Engineer: The target is an ArsR family transcriptional regulator, or possibly one domain of it: MKLKDVEIVVMSDEEYREHLNQLFERVRRGEIHEPEPHKIMARTAEDIGMILTRERLRLLQIIREKRPESISELARILKRKEPNVHTDLTFLEGIGLLELKEGKDHVRKVPVVDYDALHITVPLTA

The starting design is an antibody Fv with heavy and light variable domains: VH: EVQLQQSGAELVRPGALVKLSCKASGFTFTFHFMHWVKQRPEQGLELIGWIFPLNGKIIYDPKFQDKASITADTSSNTAYLQLSSLTSEDTAVYYCARTDNNSTIYWGQGTTLTVSS VL: DIKMTQSPSSMSASLGESVTITCKASRDISDFLSWYQQKPWKSPKTLIYYASYLADGVPSRFSGSGSGQDYSLTISSLESDDTATYYCLQDYNSLYTFGSGTKLELK

A model of the two together, with the target as the first chain:
């Protein structure tokens, strides 16, 4: 998994705390020298489907590949209505999968995706 | 169905501390921005701040940064607003609201806070 | 901080008339503007989002227009049920701000 990749992990609150403790202990021992990947906790596997709809995945790919300079340009490429594209962008920014930055004109919102891959981890054991 | 059930009215003394609650049901709590909004008749609607419960990101309006504390408990699907050092200026109705990214905003019923000596 | 200047602060109108309420932002907010209706003792209700899009279940006699810094809500064919206070809201950035409100009363 590359340094800039984003990971979505399905785990309970207890499992997440234990995961963090183990990671901090490994870092303390010098076993991990790379910065940790960005991690997003999902409480159930169903949450993955809410996060990564087909339309949202295509949206992330187009932003990464085409680097549109406005929400309007992105909506045009996707052939979607602007409010619906804005809705997805606000959600994805909220969960940490993209950023909305001001453009050069200090008015337009420019979506930014700085990673190449999403990793999904679903533990099969308790 | 989506519901935001806020805690009951509060009557408190100046200088006290109060914690208001907003219990969510009918949706995935962690995936929605939870806003707190203050309303006074002559002041209109004022954003206090919001929290995104999935990652705990919080933003406060600067006017409330030293007054308000917003938290969430994902195990009970409840957002909280704590107000400290209460004065008569804090007498208001307080709303929680879930901002829907698709045109619909769901508001709680409001909690009336009265600060009286 | 983005300030919203809403006018008028109050108005009266007759059934069947059309009224227009305005909001001016302190900067260009790129259509990130919503309109809300609040009746006494009730929570606010969304009317218009993204400057001009009608929220679900809202009658088509409500319409939004404008761009840049200047936005309007028009209510045509006024009905008695339209007695309420109306607010604009900008959500251009993470610190949302509301207009001061317009109280509409029907004669």
């Amino acid at each position: 998994m590359k340094l800039k990749d984003v990971e979505i992990v399905v785990m309970s609150d207890e499992e997440y705390r234990e995961h963090l403790n183990q990671l901090f202990e490994r870092v303390r021992r010098g076993e991990i020298h790379e910065p940790e990947p960005h991690k997003i906790m999902a409480r159930t596997a169903e949450d993955i489907g809410m996060i990564l709809t087909r339309e949202r995945l295509r949206l992330l790919q187009i932003i990464r590949e085409k680097r549109p300079e406005s929400i309007s340009e992105l909506a045009r490429i996707l052939k979607r209505k602007e409010p619906n594209v804005h809705t997805d962008l606000t959600f994805l920014e909220g969960i940490g999968l993209l950023e909305l930055k001001e453009g050069k004109d200090h008015v337009r919102k420019v979506p930014v995706v700085d990673y190449d891959a999403l990793h999904i981890t679903v533990p099969l054991t308790a | 169905e989506v519901q935001l059930q806020q805690s009951g009215a509060e009557l408190v003394r100046p200088g006290a501390l109060v914690k208001l609650s907003c219990k969510a049901s009918g949706f995935t709590f962690t995936f929605h921005f939870m806003h707190w909004v203050k309303q006074r008749p002559e002041q209109g609607l004022e954003l206090i701040g919001w929290i995104f419960p999935l990652n705990g990101k919080i933003i406060y309006d600067p006017k409330f940064q030293d007054k308000a504390s917003i938290t969430a408990d994902t195990s009970s699907n409840t957002a909280y607003l704590q107000l400290s050092s209460l004065t008569s200026e804090d007498t208001a109705v307080y709303y929680c609201a879930r901002t829907d990214n698709n045109s619909t905003i769901y508001w709680g019923q409001g909690t009336t806070l009265t600060v009286s000596s | 901080d983005i300030k919203m200047t809403q006018s008028p602060s109050s108005m009266s109108a007759s059934l069947g008339e059309s009224v227009t309420i305005t909001c001016k932002a302190s900067r260009d907010i790129s259509d990130f503007l919503s309109w809300y209706q609040q009746k006494p003792w009730k929570s606010p209700k969304t009317l218009i989002y993204y400057a001009s899009y009608l929220a679900d279940g809202v009658p088509s006699r409500f319409s939004g227009s404008g761009s840049g810094q200047d936005y309007s809500l028009t209510i045509s064919s006024l009905e008695s049920d339209d007695t309420a206070t109306y607010y604009c809201l900008q959500d251009y950035n993470s610190l949302y701000t509301f207009g001061s409100g317009t109280k509409l009363e029907l004669k």

Where does the antibody sit?

Analyst: Every structure and binding effect here is a computed estimate that only an experiment could confirm. Numbering runs sequentially along each chain, and residues not marked heavy or light are the target's.

The site is largely helical. Heavy F31 lies against D47, M50, I51 and F91, while heavy F33, F52 and L54 cover T90, G94 and I95 between them. Light Y49, Y50 and Y53 gather around P83. Light R27 forms a salt bridge with E102, and light Y92 hydrogen-bonds to the backbone at V107 and K109.

Engineer: The first step is heavy N101V, in CDR-H3. How does it fare?

Analyst: It ranks about level with the start, which remains the running best. Asparagine rests against T87 and hydrogen-bonds to it through the backbone, and valine does both too. The side-chain amide therefore seems dispensable.

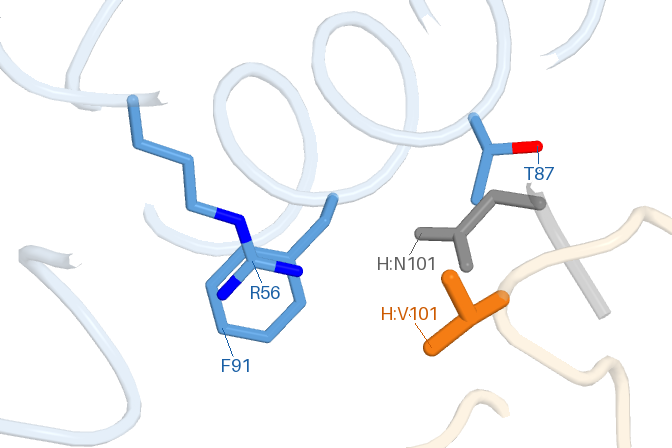
Heavy N101V near T87 and F91, with the old side chain in gray, the new one in orange and target residues in blue. These views use one predicted model apiece and draw its polar contacts as dashes; a bond that most other predictions lack is treated as absent in the text.

Engineer: What about heavy N55Y, in CDR-H2?

Analyst: It underperforms in silico and is dropped. Asparagine hydrogen-bonds to the backbone of G94. Tyrosine keeps that link, extends it to the I95 and G96 backbone, and touches P35 and I95. However, heavy F52 loses G94 and heavy L54 shifts from I95 to I51. The rigid ring may win its own contacts by displacing its neighbours.

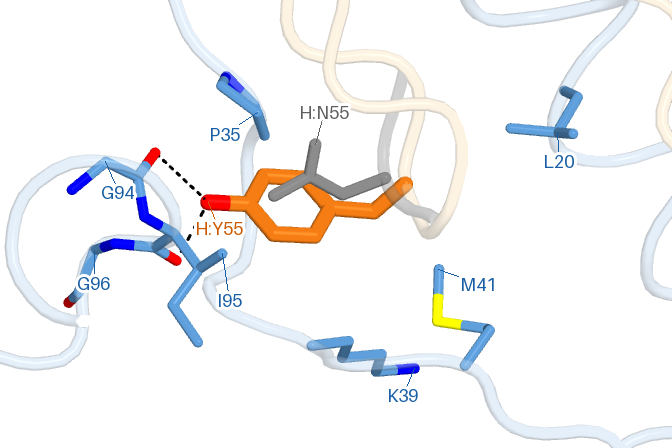
Heavy N55Y with P35, G94, I95 and G96, the old binder overlaid on the new pose.

Engineer: And light D28Y, in CDR-L1?

Analyst: The ranking hardly moves, so the running best stands. Aspartate and tyrosine both lean on V107, in a target loop, while light Y92 gives up its packing there. One contact with that valine may simply substitute for another.

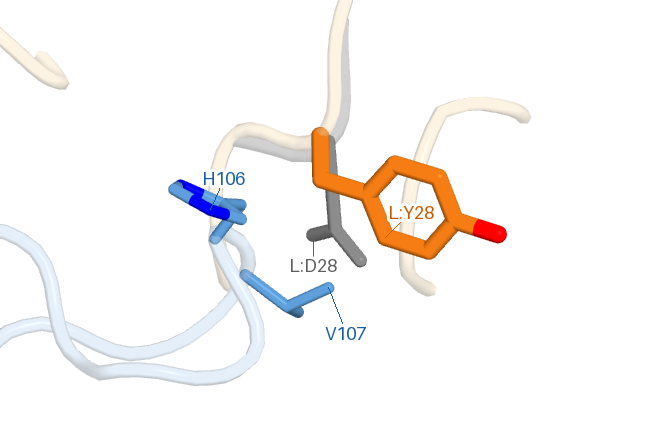
Light D28Y beside H106 and V107, the old binder overlaid on the new pose.

Engineer: What does heavy F31H do in CDR-H1?

Analyst: By the model, that design is less likely to bind, and phenylalanine stays. Histidine still reaches D47, M50 and I51 but misses F91. Heavy F52 also loses G94, and heavy L54 loses I95. A smaller, more polar ring probably suits this largely hydrophobic patch less well.

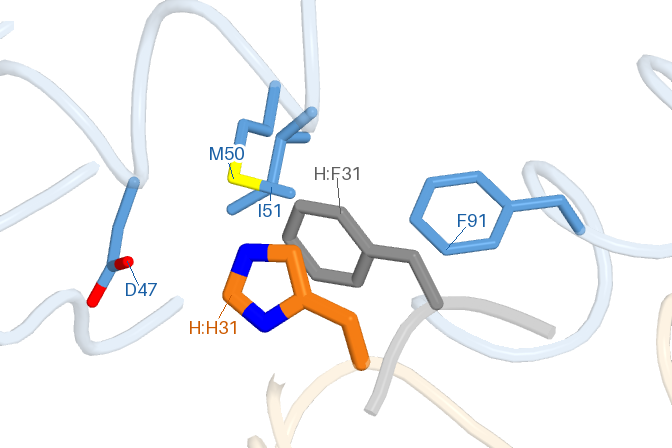
Heavy F31H among D47, M50, I51 and F91.

Engineer: Back at heavy 55, how does N55M compare?

Analyst: It outperforms the start in silico and becomes the running best. Methionine gives up the hydrogen bond to G94 and instead lies against P37, K39, I40 and I95. Heavy L54 trades I95 for I40 and F91, and heavy T74 meets Y16. A flexible, nonpolar chain can plausibly follow this surface in a way that tyrosine's ring cannot.

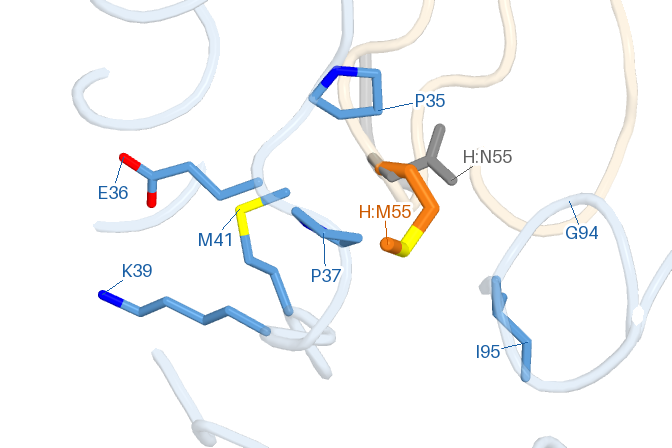
Heavy N55M with P37, K39, G94 and I95, the old binder overlaid on the new pose.

Engineer: What happens with light F32E, in CDR-L1?

Analyst: It ties with the running best and is not adopted. Phenylalanine rests on H86 and K109. Glutamate stays against H86, hydrogen-bonds to it and forms a salt bridge with K109, while light Y50 also reaches H86. The charges match, but the gain may only offset the lost ring and the cost of pulling water off a carboxylate.

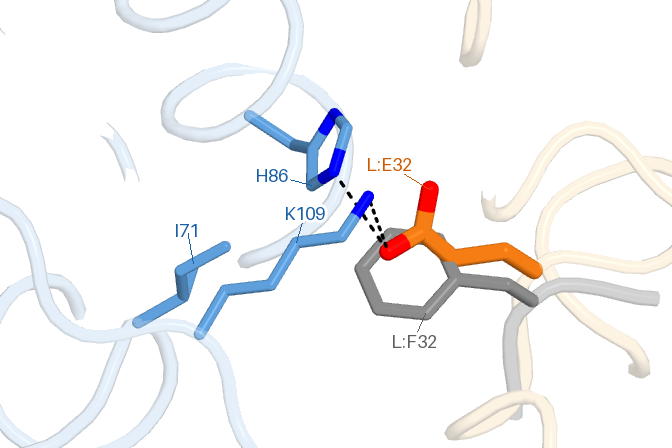
Light F32E near I71, H86 and K109.

Engineer: How about heavy N101P?

Analyst: There is no real change in rank, so asparagine stays. In the running best it touches H86, and proline touches both H86 and T90. The loop apparently accepts the constraint without profiting from it.

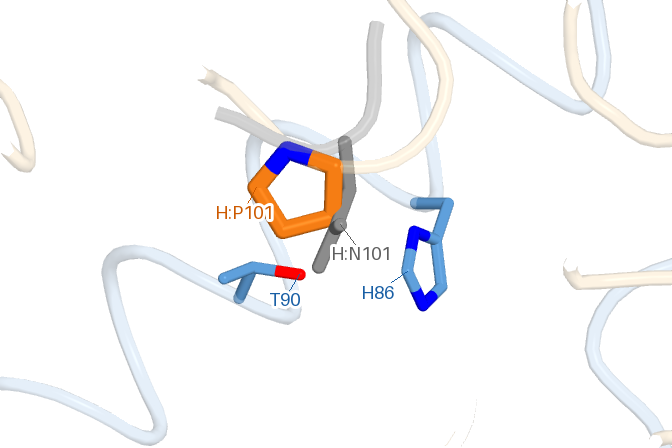
Heavy N101P beside H86 and T90.

Engineer: This step combines heavy N102D in CDR-H3, light Y49F in the framework and light Y53F in CDR-L2. What is the result?

Analyst: It ranks far worse, and none of them is kept. Both light rings remain on P83 without their hydroxyls, and heavy 102 only grazes T87 in either form. Elsewhere, heavy F33 slides from T90 to F91, G94 and I95, heavy F52 loses G94, and heavy L54 loses I40. That rearrangement may matter, but the local contacts don't explain the drop, and no single replacement can be blamed.

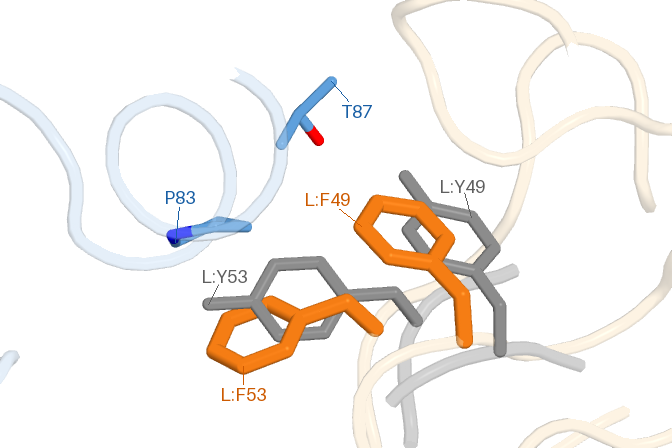
Light Y49F and Y53F with P83 and T87.

Engineer: What about heavy T30V in CDR-H1, together with light D28L and light Y50K?

Analyst: The set comes out roughly even with the running best and is left behind. Heavy 30 goes from brushing R43 to brushing Y16, and heavy N77 loses a hydrogen bond to R43. Light L28 sits on V107 as aspartate does, now joined by light S30. Light Y50 hydrogen-bonds to E82 and covers E82 and P83, whereas lysine offers only a salt bridge to E82. Gains and losses may cancel.

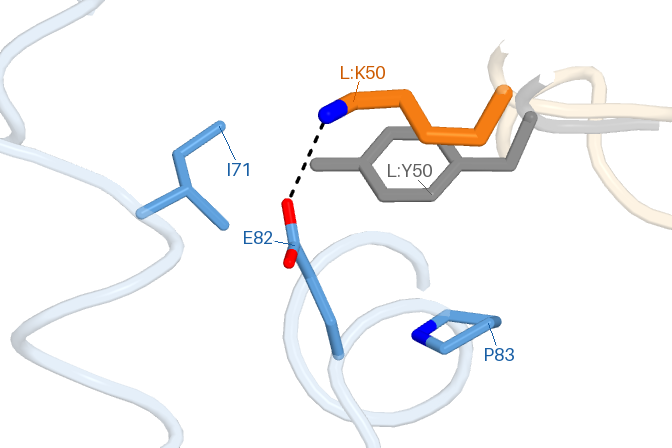
Light Y50K near I71, E82 and P83.

Engineer: And light D28W alone?

Analyst: It ranks worse, so aspartate remains. Tryptophan also rests on V107, but light Y92 loses its hydrogen bond to that residue's backbone, and light S30 picks one up. Since tyrosine is tolerated at light 28, as is leucine within a combination, the still bulkier indole may be disturbing how these loops meet.

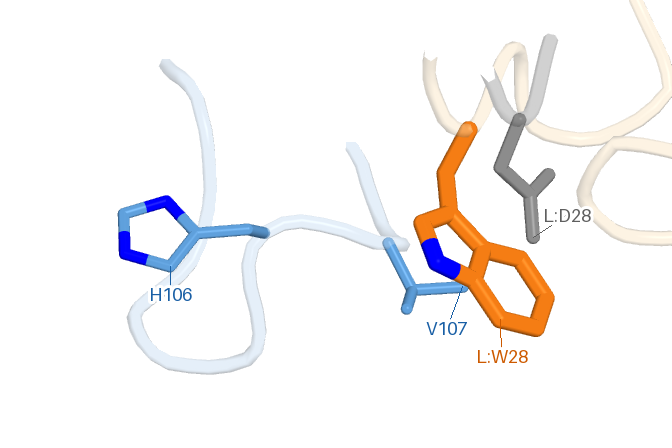
Light D28W beside H106 and V107.

Engineer: How do heavy I51Y and heavy G56T, both in CDR-H2, fare with light Y50R?

Analyst: Together they underperform in silico by a wide margin and are discarded. Heavy I51 has no stable target contact, and tyrosine there scarcely reaches L20. Threonine at heavy 56 settles against L20 and L23, where glycine makes only glancing contacts. Light R50 swaps the tyrosine's packing for a salt bridge with E82, much as lysine does. Extra bulk at heavy 51 or a branched residue at heavy 56 might strain the loop, but their effects can't be separated.

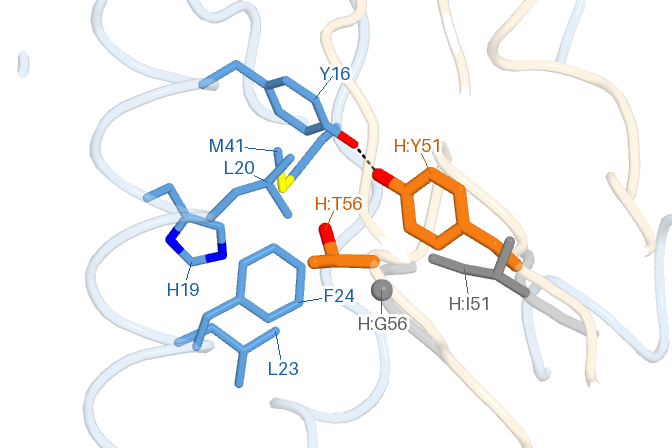
Heavy G56T and I51Y near Y16, L20, L23 and F24.

Engineer: What comes of heavy T30R, heavy F52L and light F32E together?

Analyst: The model makes this design more likely to bind, and all three enter the running best. Heavy T30 hardly reaches R43, while arginine forms a salt bridge with D47. Heavy F52 covers F91, G94 and I95; leucine keeps only G94, and heavy F33 moves onto F91. Light E32 again pairs with H86 and K109. Because F32E alone is neutral, the gain presumably involves the heavy replacements or the combination. The bridge to D47 is a plausible contributor, but it is not isolated.

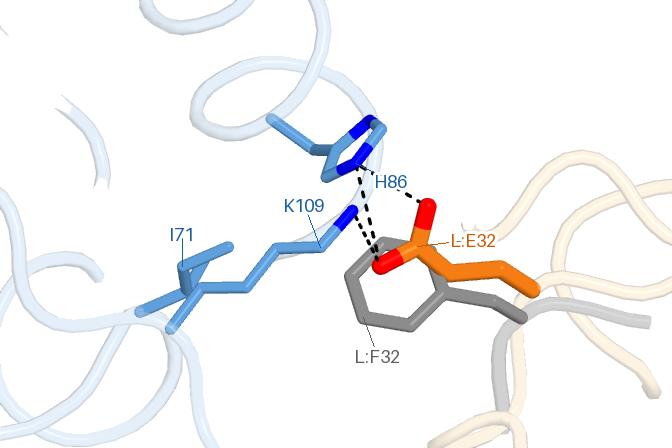
Light F32E with I71, H86 and K109.

Engineer: What of heavy K57R in CDR-H2, heavy N101P and light S30D in CDR-L1?

Analyst: They leave the ranking essentially unchanged and are not carried forward. Heavy K57 has a salt bridge with E34 and touches P35, but arginine only skims that area despite having the same charge. Heavy P101 keeps the backbone hydrogen bond to T87 and shifts its packing to T90. Light D30 sits more closely on V107 than serine does. Elsewhere, heavy L54 gains a backbone hydrogen bond to Y16 but loses I40, and heavy D73 loses a salt bridge with R17. These exchanges seem to balance.

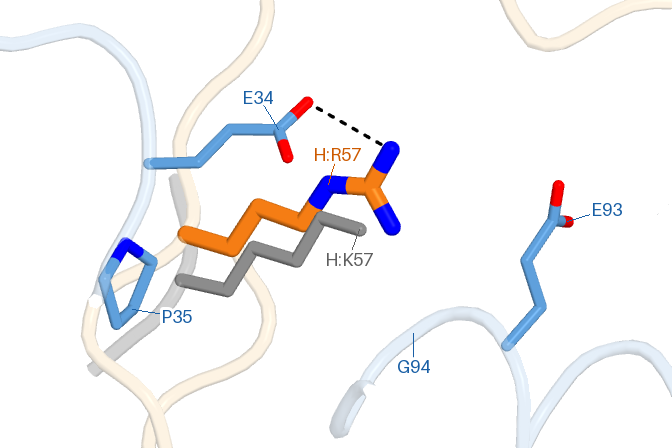
Heavy K57R near E34, P35, E93 and G94.

Engineer: How does heavy G56Y do by itself?

Analyst: It ranks better and takes over as the running best. Glycine only brushes L20, L23, F24 and P35. Tyrosine lies along D13, Y16 and R17, on a helix near the target's N-terminus, and hydrogen-bonds to R17. Heavy T74, in the framework, gains hydrogen bonds to D13.

There are costs: heavy I51 and I58 lose F24, heavy K57 loses its bridge to E34, and heavy D73 comes close to the like-charged D13. A ring that both packs and hydrogen-bonds appears to outweigh them. This also shows that the position can take a large side chain, whatever lies behind the drop in the set containing threonine.

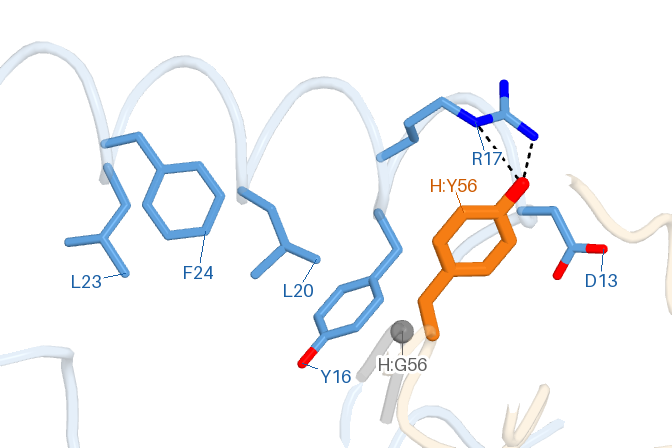
Heavy G56Y with D13, Y16, R17, L20, L23 and F24.

Engineer: And heavy N101T?

Analyst: It neither gains nor loses rank to speak of, and asparagine is retained. By now asparagine only grazes T87, and threonine sits more snugly against it. As with valine and proline, that seems to matter little.

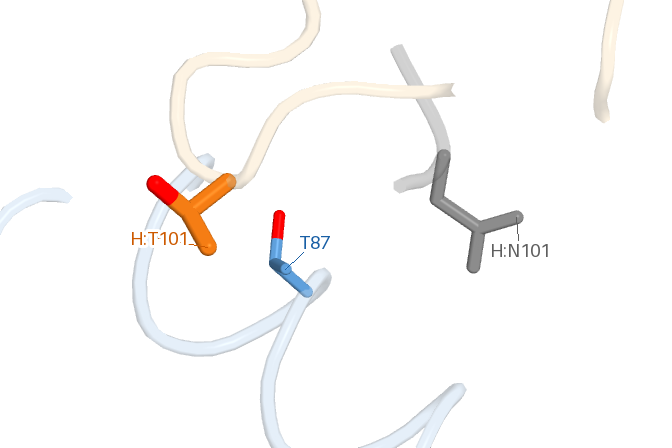
Heavy N101T beside T87, the old binder overlaid on the new pose.

Engineer: Which design comes out best overall?

Analyst: The one carrying heavy T30R, F52L, N55M and G56Y with light F32E. It ranks far better than the start, and its interface is predicted with confidence. Its sequence is: VH: EVQLQQSGAELVRPGALVKLSCKASGFTFRFHFMHWVKQRPEQGLELIGWILPLMYKIIYDPKFQDKASITADTSSNTAYLQLSSLTSEDTAVYYCARTDNNSTIYWGQGTTLTVSS VL: DIKMTQSPSSMSASLGESVTITCKASRDISDELSWYQQKPWKSPKTLIYYASYLADGVPSRFSGSGSGQDYSLTISSLESDDTATYYCLQDYNSLYTFGSGTKLELK

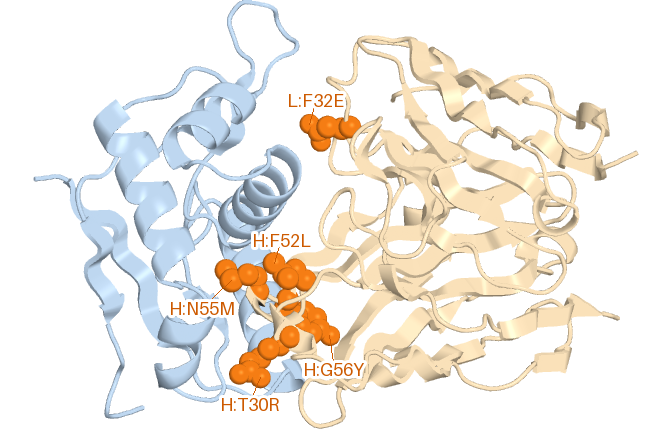
The whole final complex, with the target in pale blue, the binder in pale orange and side chains that differ from the start as orange spheres.

Engineer: So what does this target want from a binder?

Analyst: The predictions favor nonpolar heavy-chain coverage of I40, M50, I51, F91 and I95. That means phenylalanine at heavy 31 and flexible methionine at heavy 55, supported by heavy F33 and L54. They also favor tyrosine at heavy 56 against D13, Y16 and R17. Methionine and tyrosine at those positions are the gains that single replacements establish.

Around that patch, the best design matches charges: heavy R30 with D47, light E32 with K109 and light R27 with E102. Heavy R30, heavy L52 and light E32 are favored only as a group. Light tyrosines cover P83, and light Y92 holds the backbone at V107 and K109. Heavy 101 accepts several small side chains without benefit.

The predictions argue against histidine at heavy 31, tyrosine at heavy 55 and tryptophan at light 28. They weigh heavily against heavy N102D with light Y49F and Y53F, and against heavy I51Y and G56T with light Y50R, though only as sets. A new hydrogen bond or salt bridge does not ensure better predicted binding, so judge each replacement by what its neighbours keep as well.